Reshaping a nanobody interface on a bacterial beta helix

The target is a bacterial protein containing a right-handed beta helix domain: MELEDCDITSQSLTCVAIHDGADPRLRGNRIHDGKQDGVFVYDSGQGVLEDNDIFGNTLSGVEIRKGGNPTLRGNRINNNDYWAVWVHDGGGGTIEDNDLSGNALGAWDVSDDSESNLRRARNKE

The starting binder is a nanobody of 123 residues: QVQLQESGGGLVQAGDSLRLSCAASGRIGSNDYMGWFRQAPGKEREFVAASVRRSVYADSVKGRFTISRNNAKNTVYLQMNSLKPEDTAVYYCVARQLTFDEDYDGYIRLEYWGQGTQVTVSS

The predicted pose of the binder on its target:
Amino acid sequence: MELEDCDITSQSLTCVAIHDGADPRLRGNRIHDGKQDGVFVYDSGQGVLEDNDIFGNTLSGVEIRKGGNPTLRGNRINNNDYWAVWVHDGGGGTIEDNDLSGNALGAWDVSDDSESNLRRARNKE
Amino acid sequence: QVQLQESGGGLVQAGDSLRLSCAASGRIGSNDYMGWFRQAPGKEREFVAASVRRSVYADSVKGRFTISRNNAKNTVYLQMNSLKPEDTAVYYCVARQLTFDEDYDGYIRLEYWGQGTQVTVSS
Repeated sequence: MELEDCDITSQSLTCVAIHDGADPRLRGNRIHDGKQDGVFVYDSGQGVLEDNDIFGNTLSGVEIRKGGNPTLRGNRINNNDYWAVWVHDGGGGTIEDNDLSGNALGAWDVSDDSESNLRRARNKE
Repeated sequence: QVQLQESGGGLVQAGDSLRLSCAASGRIGSNDYMGWFRQAPGKEREFVAASVRRSVYADSVKGRFTISRNNAKNTVYLQMNSLKPEDTAVYYCVARQLTFDEDYDGYIRLEYWGQGTQVTVSS
């Protein structure tokens, strides 16, 4: 599945949930005003998220747990009420070349058990 | 349920200091959000400061206000120095908890507000 140039919001929970091995492509979307996260990746969810704007969400921009393993490149993640990226409970991923500045609690919250599963490079904080 | 009770407000002169306290009646974890908002007459509520893993401040109070917390007492403090008349407002304590929801298979945010304490700074 591929979503491109969409305006995605939610009135109840997270804007985009990726789980159960799903591997969507999300490019150039506006993912905002979620009542939890912008994007929630869990239960072995994957996904490739490129050049998205992820903002104004009640928790984090992107939350990753329970074997979630997305690729995030070139995204702008800002103005979220918690972190830009929250990785815990065995989450992981490849997160490179993103602008993670401007979130209420900072760019990252990464649990000790997720550190080895996470590759990060060239992210603005 | 968590109940929040603010204290320490009052009437002071410009340049004075005040220390606000907010005690929680329920458990607030050491990594849970505790913070302060304020609302001046006729204005929207605005963020002042928060403590989660580290302190975060609104630009208008940086360098003058310091947030701290005593997790053993479930209490957060706001030390307000060099007070100005524009700091006059009702100050609200806010706590936010992330709780696991088995139906959602993820965390949801619970948010609690105190009743507020008045701070008045005369010129």

The site combines strand residues of the target, including Phe40, Tyr42, Arg65, Trp86 and Asp109, with loop residues such as Leu13, Gln36, Asp81, Tyr82 and Leu105. The nanobody's CDR3 covers most of it, while CDR1 and CDR2 meet target Leu105 and CDR2 also reaches Asp109. Numbering is sequential along each chain, with no antibody scheme. All structures and effects on binding are computed rather than measured.

The first mutant changes Arg53 to Tyr in CDR2, where the arginine forms a salt bridge with target Asp109. The predicted effect on binding is detrimental, and the starting design remains the current lead. The mutant cannot be placed reliably on the target, but a neutral, bulky ring is plausibly a poorer partner for the carboxylate.

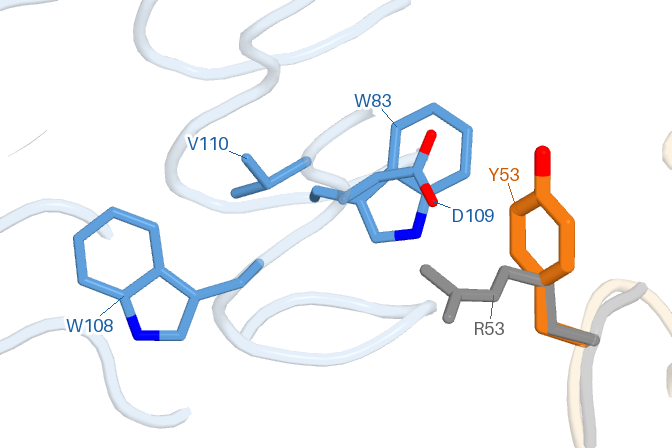
Arg53 to Tyr laid onto the earlier pose, with the old side chain gray, the new one orange, and target Trp83, Trp108 and Asp109 blue. Each close-up shows one of several predicted models, with close polar atoms joined by dashes; a bond that most other predictions lack is treated as absent in the text.

The next mutant pairs Leu98 to Ile with Arg109 to Ile in CDR3. The leucine rests against target Tyr82 and Trp86; the arginine lies along target Thr58, Leu59 and Tyr82, hydrogen bonds to the Thr58 backbone and forms a salt bridge with Asp81. In predicted binding, the pair underperforms the current lead. Its pose is uncertain, and although isoleucine cannot replace the arginine's polar bonds, either substitution could be responsible.

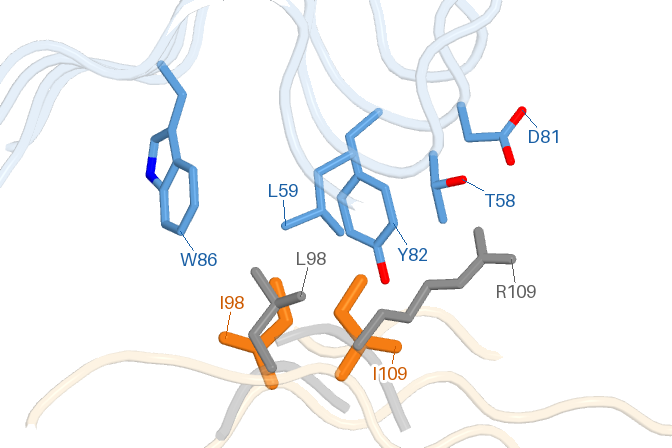
Leu98 to Ile and Arg109 to Ile on the earlier pose, with target Thr58, Asp81, Tyr82 and Trp86.

Tyr104 to Trp enlarges a CDR3 residue that contacts target Leu13 and Phe40 and hydrogen bonds to Thr14. With it, the nanobody is predicted to bind less tightly. No dependable pose emerges; the indole may be too large, or the missing hydroxyl may matter.

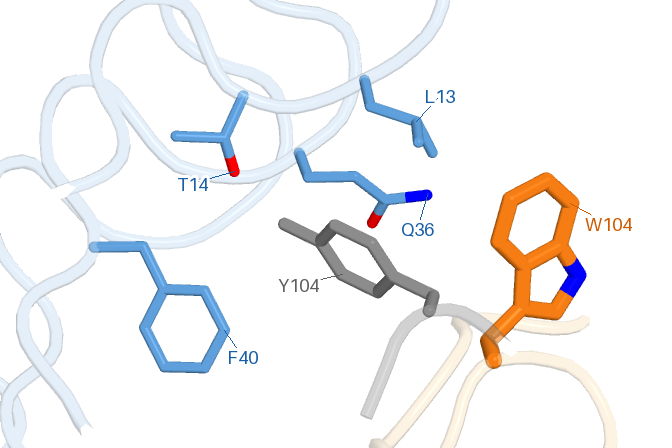
Tyr104 to Trp on the earlier pose, among target Leu13, Thr14, Gln36 and Phe40.

Tyr104 to Phe keeps the ring that meets target Leu13 and Phe40 and removes only the hydroxyl. This substitution impairs modelled binding. The new contacts are uncertain, but together with the tryptophan result it suggests that an aromatic ring alone is insufficient and a well-placed polar group counts.

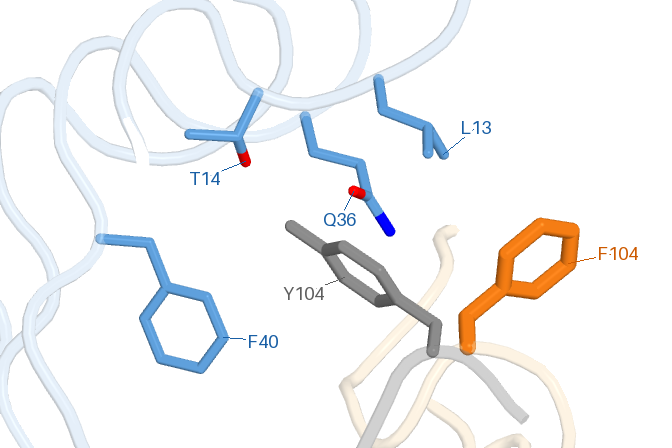
Tyr104 to Phe beside target Leu13, Thr14, Gln36 and Phe40.

Arg53 to His and Tyr104 to Ser come together, altering both the partner of target Asp109 and the residue against target Leu13, Thr14 and Phe40. The combination appears strongly beneficial to predicted binding and becomes the current lead. Binder His53 hydrogen bonds to target Asp109, while binder Ser104 still touches target Leu13 and hydrogen bonds to Gln36. Elsewhere, binder Val52 gains contact with target Trp83 and the backbone of binder Tyr107 bonds to target Gln36, though binder Asp105 loses its salt bridge to target Lys66. A smaller hydroxyl-bearing residue may let CDR3 settle against Gln36, but neither substitution can be credited alone.

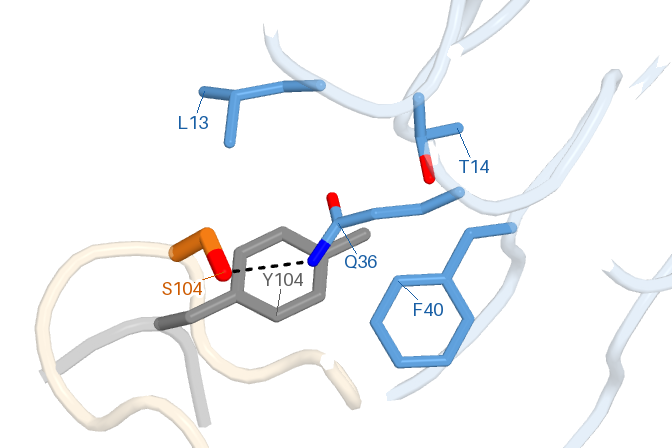
Tyr104 to Ser beside target Leu13, Thr14, Gln36 and Phe40.

On this background, Gly106 to Arg adds a long side chain where CDR3 only grazes target Gln36, Phe40 and Arg65. The computed effect on binding is neutral, and the glycine stays. The arginine reaches target Leu13, and binder Phe100, Glu102 and Tyr107 pick up target Phe40, Lys66 and Leu59, respectively. Meanwhile, binder Ser104 loses its contacts and binder Leu98 leaves target Tyr82, so gains and losses seem to cancel.

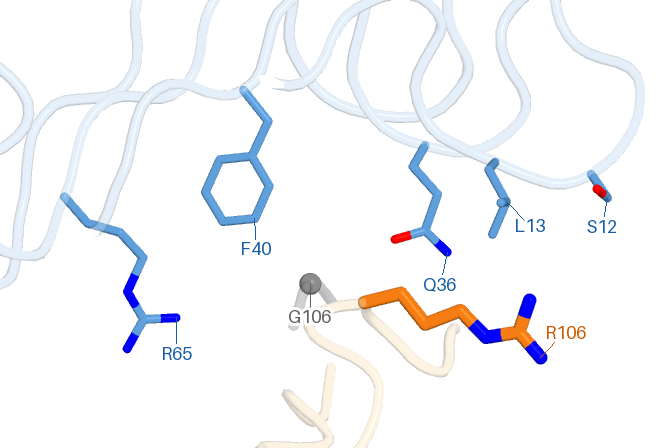
Gly106 to Arg with target Leu13, Gln36, Phe40 and Arg65.

Tyr33 to Gly removes the CDR1 side chain that leans on target Leu105. This mutant's predicted binding falls far below that of the current lead. There is no trustworthy pose to inspect, but lost hydrophobic cover for the leucine is a likely cause, perhaps along with a looser backbone.

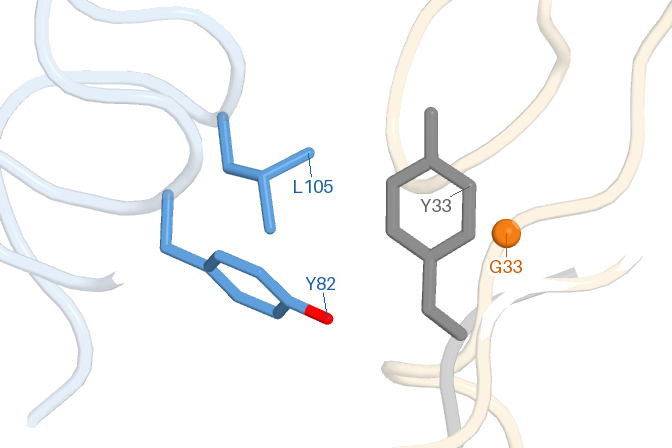
Tyr33 to Gly near target Tyr82 and Leu105.

Tyr107 to Gly takes away a CDR3 ring that lies against target Trp86, at a residue whose backbone bonds to target Gln36. The nanobody is now expected to bind much less tightly, and its placement is unresolved. Glycine could in principle keep the backbone bond, which points to the ring's packing, or its steadying of the loop, as what is missed.

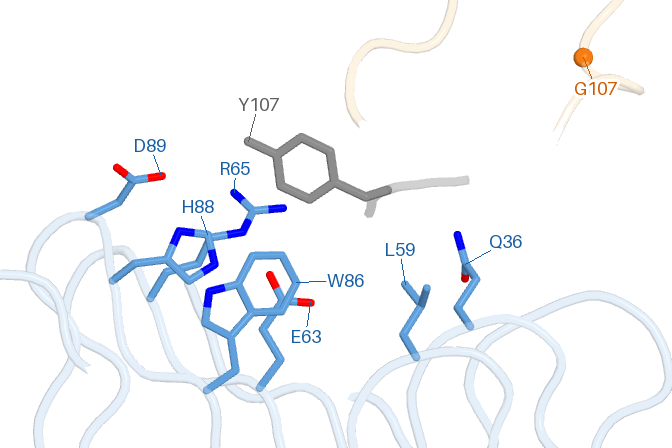
Tyr107 to Gly on the earlier pose, with target Gln36, Trp86 and His88.

Tyr107 to Phe removes just the hydroxyl from that same ring on target Trp86. It has essentially no effect on predicted binding, and the current lead keeps tyrosine. Phenylalanine preserves both the Trp86 contact and the backbone bond to target Gln36, so the hydroxyl looks dispensable.

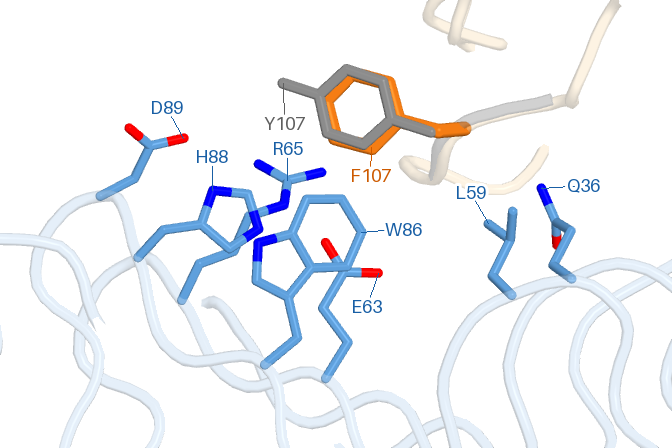
Tyr107 to Phe with target Gln36, Trp86 and His88.

The next mutant combines Tyr33 to Thr, at the contact with target Leu105, and Ser104 to Met, at the contact with target Leu13 and Gln36. The pair appears highly detrimental to modelled binding and gives no clear pose. Threonine offers little hydrophobic surface and methionine lacks serine's hydroxyl, so either or both could be at fault.

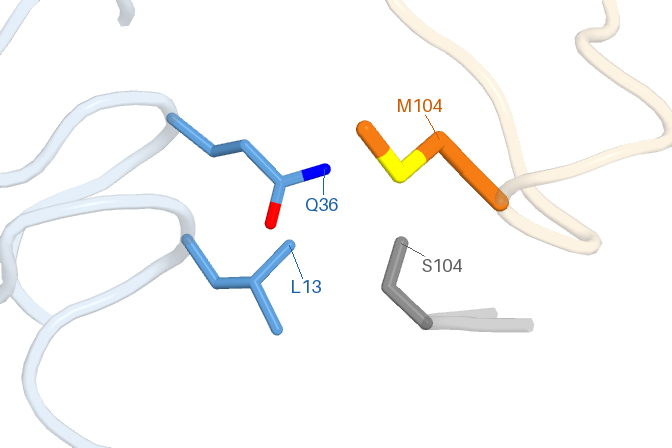
Ser104 to Met on the earlier pose, beside target Leu13 and Gln36.

Tyr33 to Trp puts a larger aromatic group in place of the ring on target Leu105. The predicted effect is severely unfavorable. With the geometry unsettled, one can only infer that hydrophobicity is not enough here and that the indole is too bulky.

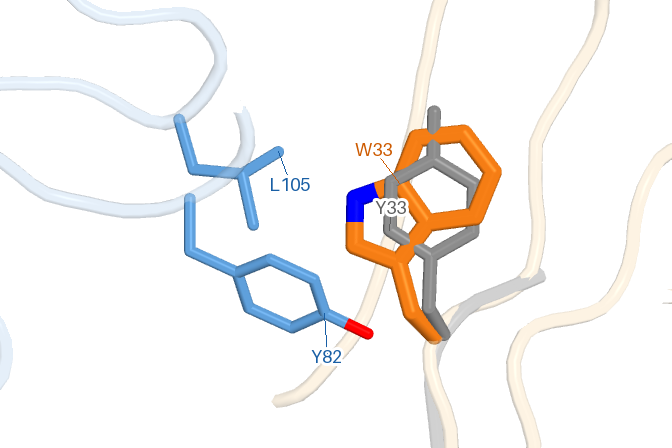
Tyr33 to Trp on the earlier pose, near target Tyr82 and Leu105.

Asp105 to Trp and Gly106 to Asp change neighbors in CDR3. The aspartate sits against target Tyr42 with its backbone bonded to Arg65, and the glycine brushes target Gln36, Phe40 and Arg65. In computed binding, this mutant trails the current lead by a wide margin. Its contacts cannot be assigned, but adding a large ring while shifting the charge onto a former glycine position may distort the loop.

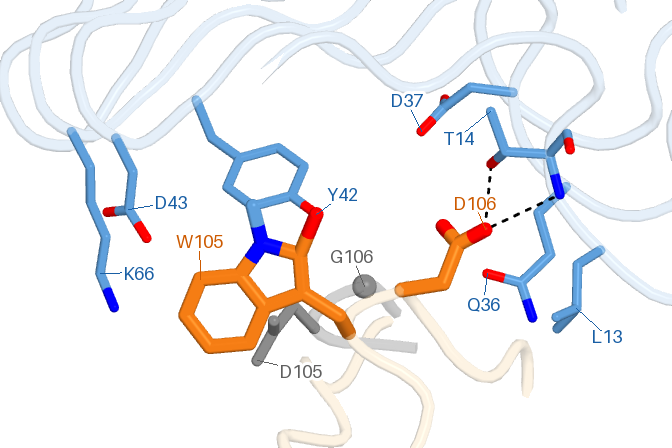
Asp105 to Trp and Gly106 to Asp among target Gln36, Asp37, Tyr42 and Asp43.

Gly106 to Ala adds only a methyl group near target Gln36, Phe40 and Arg65. With it, the binder is predicted to hold the target far less tightly, and no convincing pose is found. Crowding or a need for glycine's backbone angles would be tempting explanations, but arginine is tolerated here. The contacts do not explain this result.

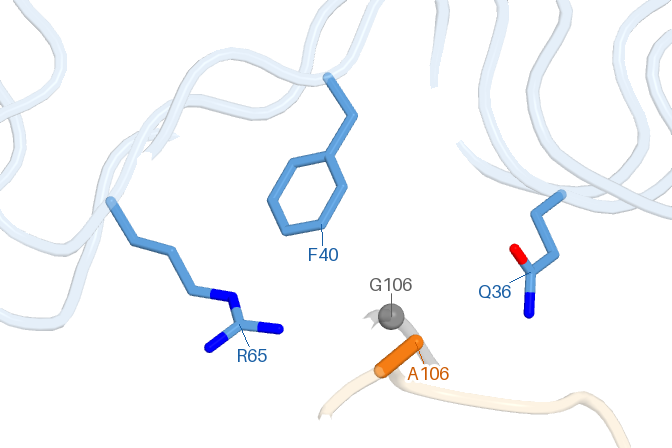
Gly106 to Ala beside target Gln36, Phe40 and Arg65.

Leu98 to Val shortens a side chain that, in the current lead, nestles among target Leu59, Tyr82 and Trp86. The substitution greatly impairs predicted binding. The pose is uncertain, but a shorter, beta-branched residue probably fills this hydrophobic patch poorly, which would also fit the earlier mutant containing isoleucine here.

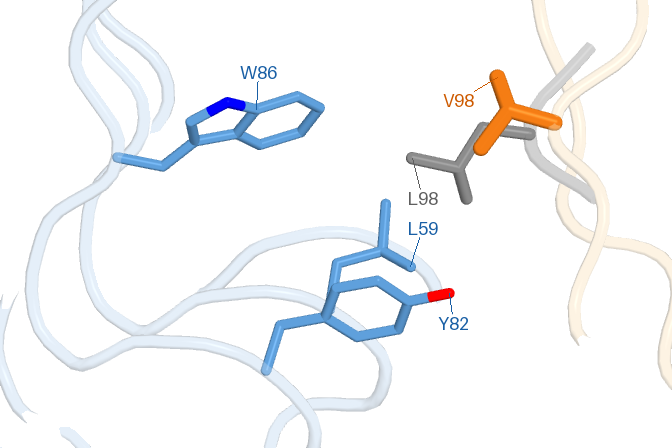
Leu98 to Val on the earlier pose, among target Leu59, Tyr82 and Trp86.

Gly106 to Leu comes with Ile108 to Val. Both original residues lightly touch target Gln36, and the glycine also skims Phe40 and Arg65. The pair appears very damaging to computed binding and leaves no reliable structure. The alanine result casts suspicion on binder position 106, but the two effects cannot be separated.

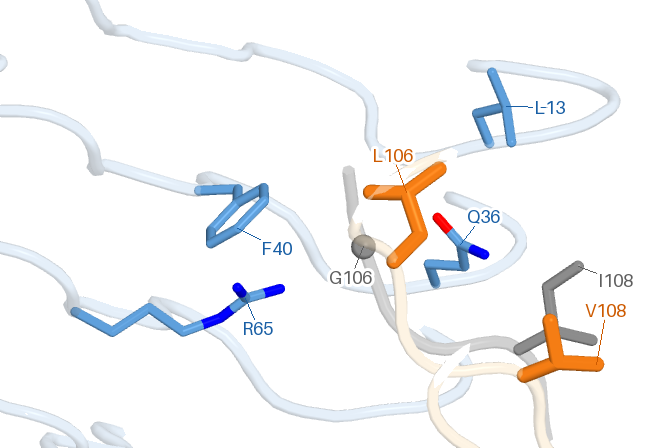
Gly106 to Leu and Ile108 to Val with target Leu13, Gln36, Phe40 and Arg65.

Arg54 to Gly removes a CDR2 side chain that makes only glancing contact with target Trp108. The predicted effect on binding is favorable, and this mutant becomes the current lead. The glycine has no persistent contact with the target, so the contacts offer no direct explanation. Extra backbone freedom might help the neighboring binder His53 sit against target Asp109.

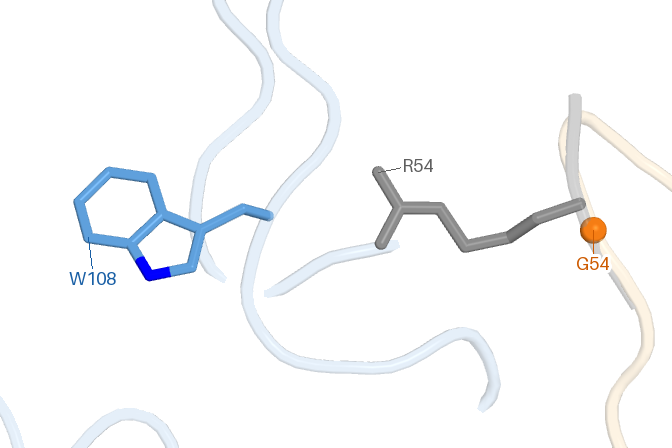
Arg54 to Gly near target Trp108.

Glu102 to Pro and Asp105 to Gly follow in CDR3. The glutamate has no stable partner on the target; the aspartate now both touches and hydrogen bonds to target Tyr42, lies near the like-charged Asp43, and bonds through its backbone to Arg65. The mutant greatly underperforms the current lead in predicted binding. Proline makes no lasting contact, and glycine keeps only the backbone bond. Losing the Tyr42 interaction may outweigh any relief of charge repulsion, though proline could also bend the loop unfavorably.

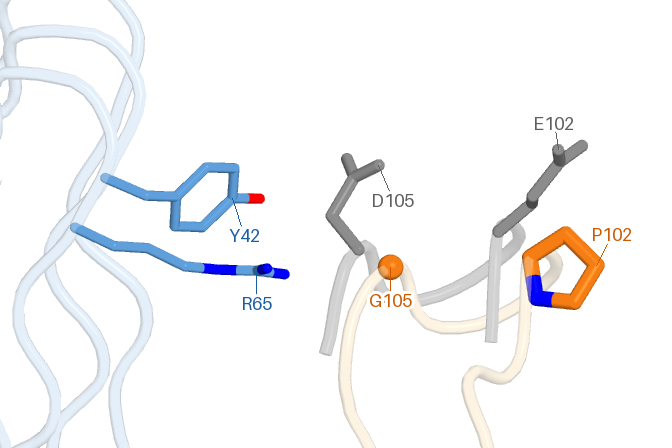
Glu102 to Pro and Asp105 to Gly with target Tyr42 and Arg65.

Tyr33 to Leu exchanges the ring on target Leu105 for an aliphatic side chain. With it, the nanobody is predicted to bind more tightly, and the substitution is kept. Binder Leu33 maintains the contact with target Leu105, while binder Val52 loses its own. Given the results with glycine, tryptophan and the threonine-containing pair, a medium-sized hydrophobic residue seems to fit best.

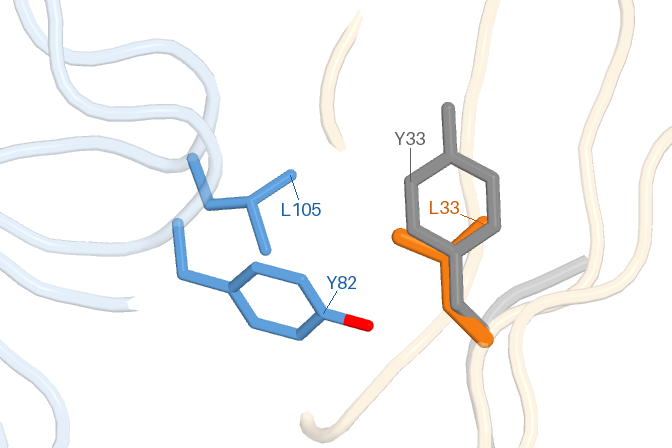
Tyr33 to Leu near target Tyr82 and Leu105.

The best design overall carries Tyr33 to Leu, Arg53 to His, Arg54 to Gly and Tyr104 to Ser. Its predicted binding is far better than that of the starting nanobody, and its interface is modelled with confidence.

Its sequence is: QVQLQESGGGLVQAGDSLRLSCAASGRIGSNDLMGWFRQAPGKEREFVAASVHGSVYADSVKGRFTISRNNAKNTVYLQMNSLKPEDTAVYYCVARQLTFDEDSDGYIRLEYWGQGTQVTVSS

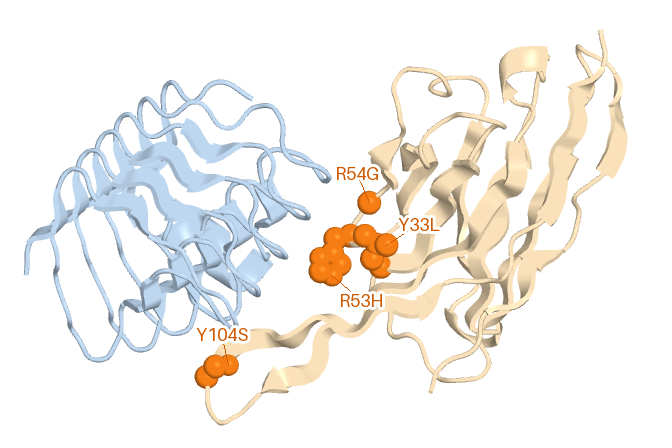
The whole final complex, with the target pale blue, the binder pale orange and the side chains that differ from the start as orange spheres.

The predictions favor a CDR3 that covers the target's aromatic patch at Tyr82 and Trp86. That means leucine at binder position 98 and a ring at 107, where tyrosine and phenylalanine serve about equally. Polar contacts surround this patch: binder Ser104 with target Gln36, binder Asp105 with target Tyr42 and Arg65, and binder Arg109 with target Thr58 and Asp81. Those three binder residues look worth keeping, although the evidence for each comes from paired substitutions.

Across the site, the predictions favor a medium-sized hydrophobic side chain at binder position 33 against target Leu105, a hydrogen-bonding or charged partner for target Asp109 such as histidine or arginine at binder position 53, and glycine over arginine at 54. In the binder, they argue against glycine or tryptophan at 33, tyrosine at 53, valine at 98, rings without a hydroxyl at 104, and removing the ring at 107. Binder Gly106 is safest left alone despite its slight contacts, since arginine brings no predicted gain and even alanine carries a large predicted cost.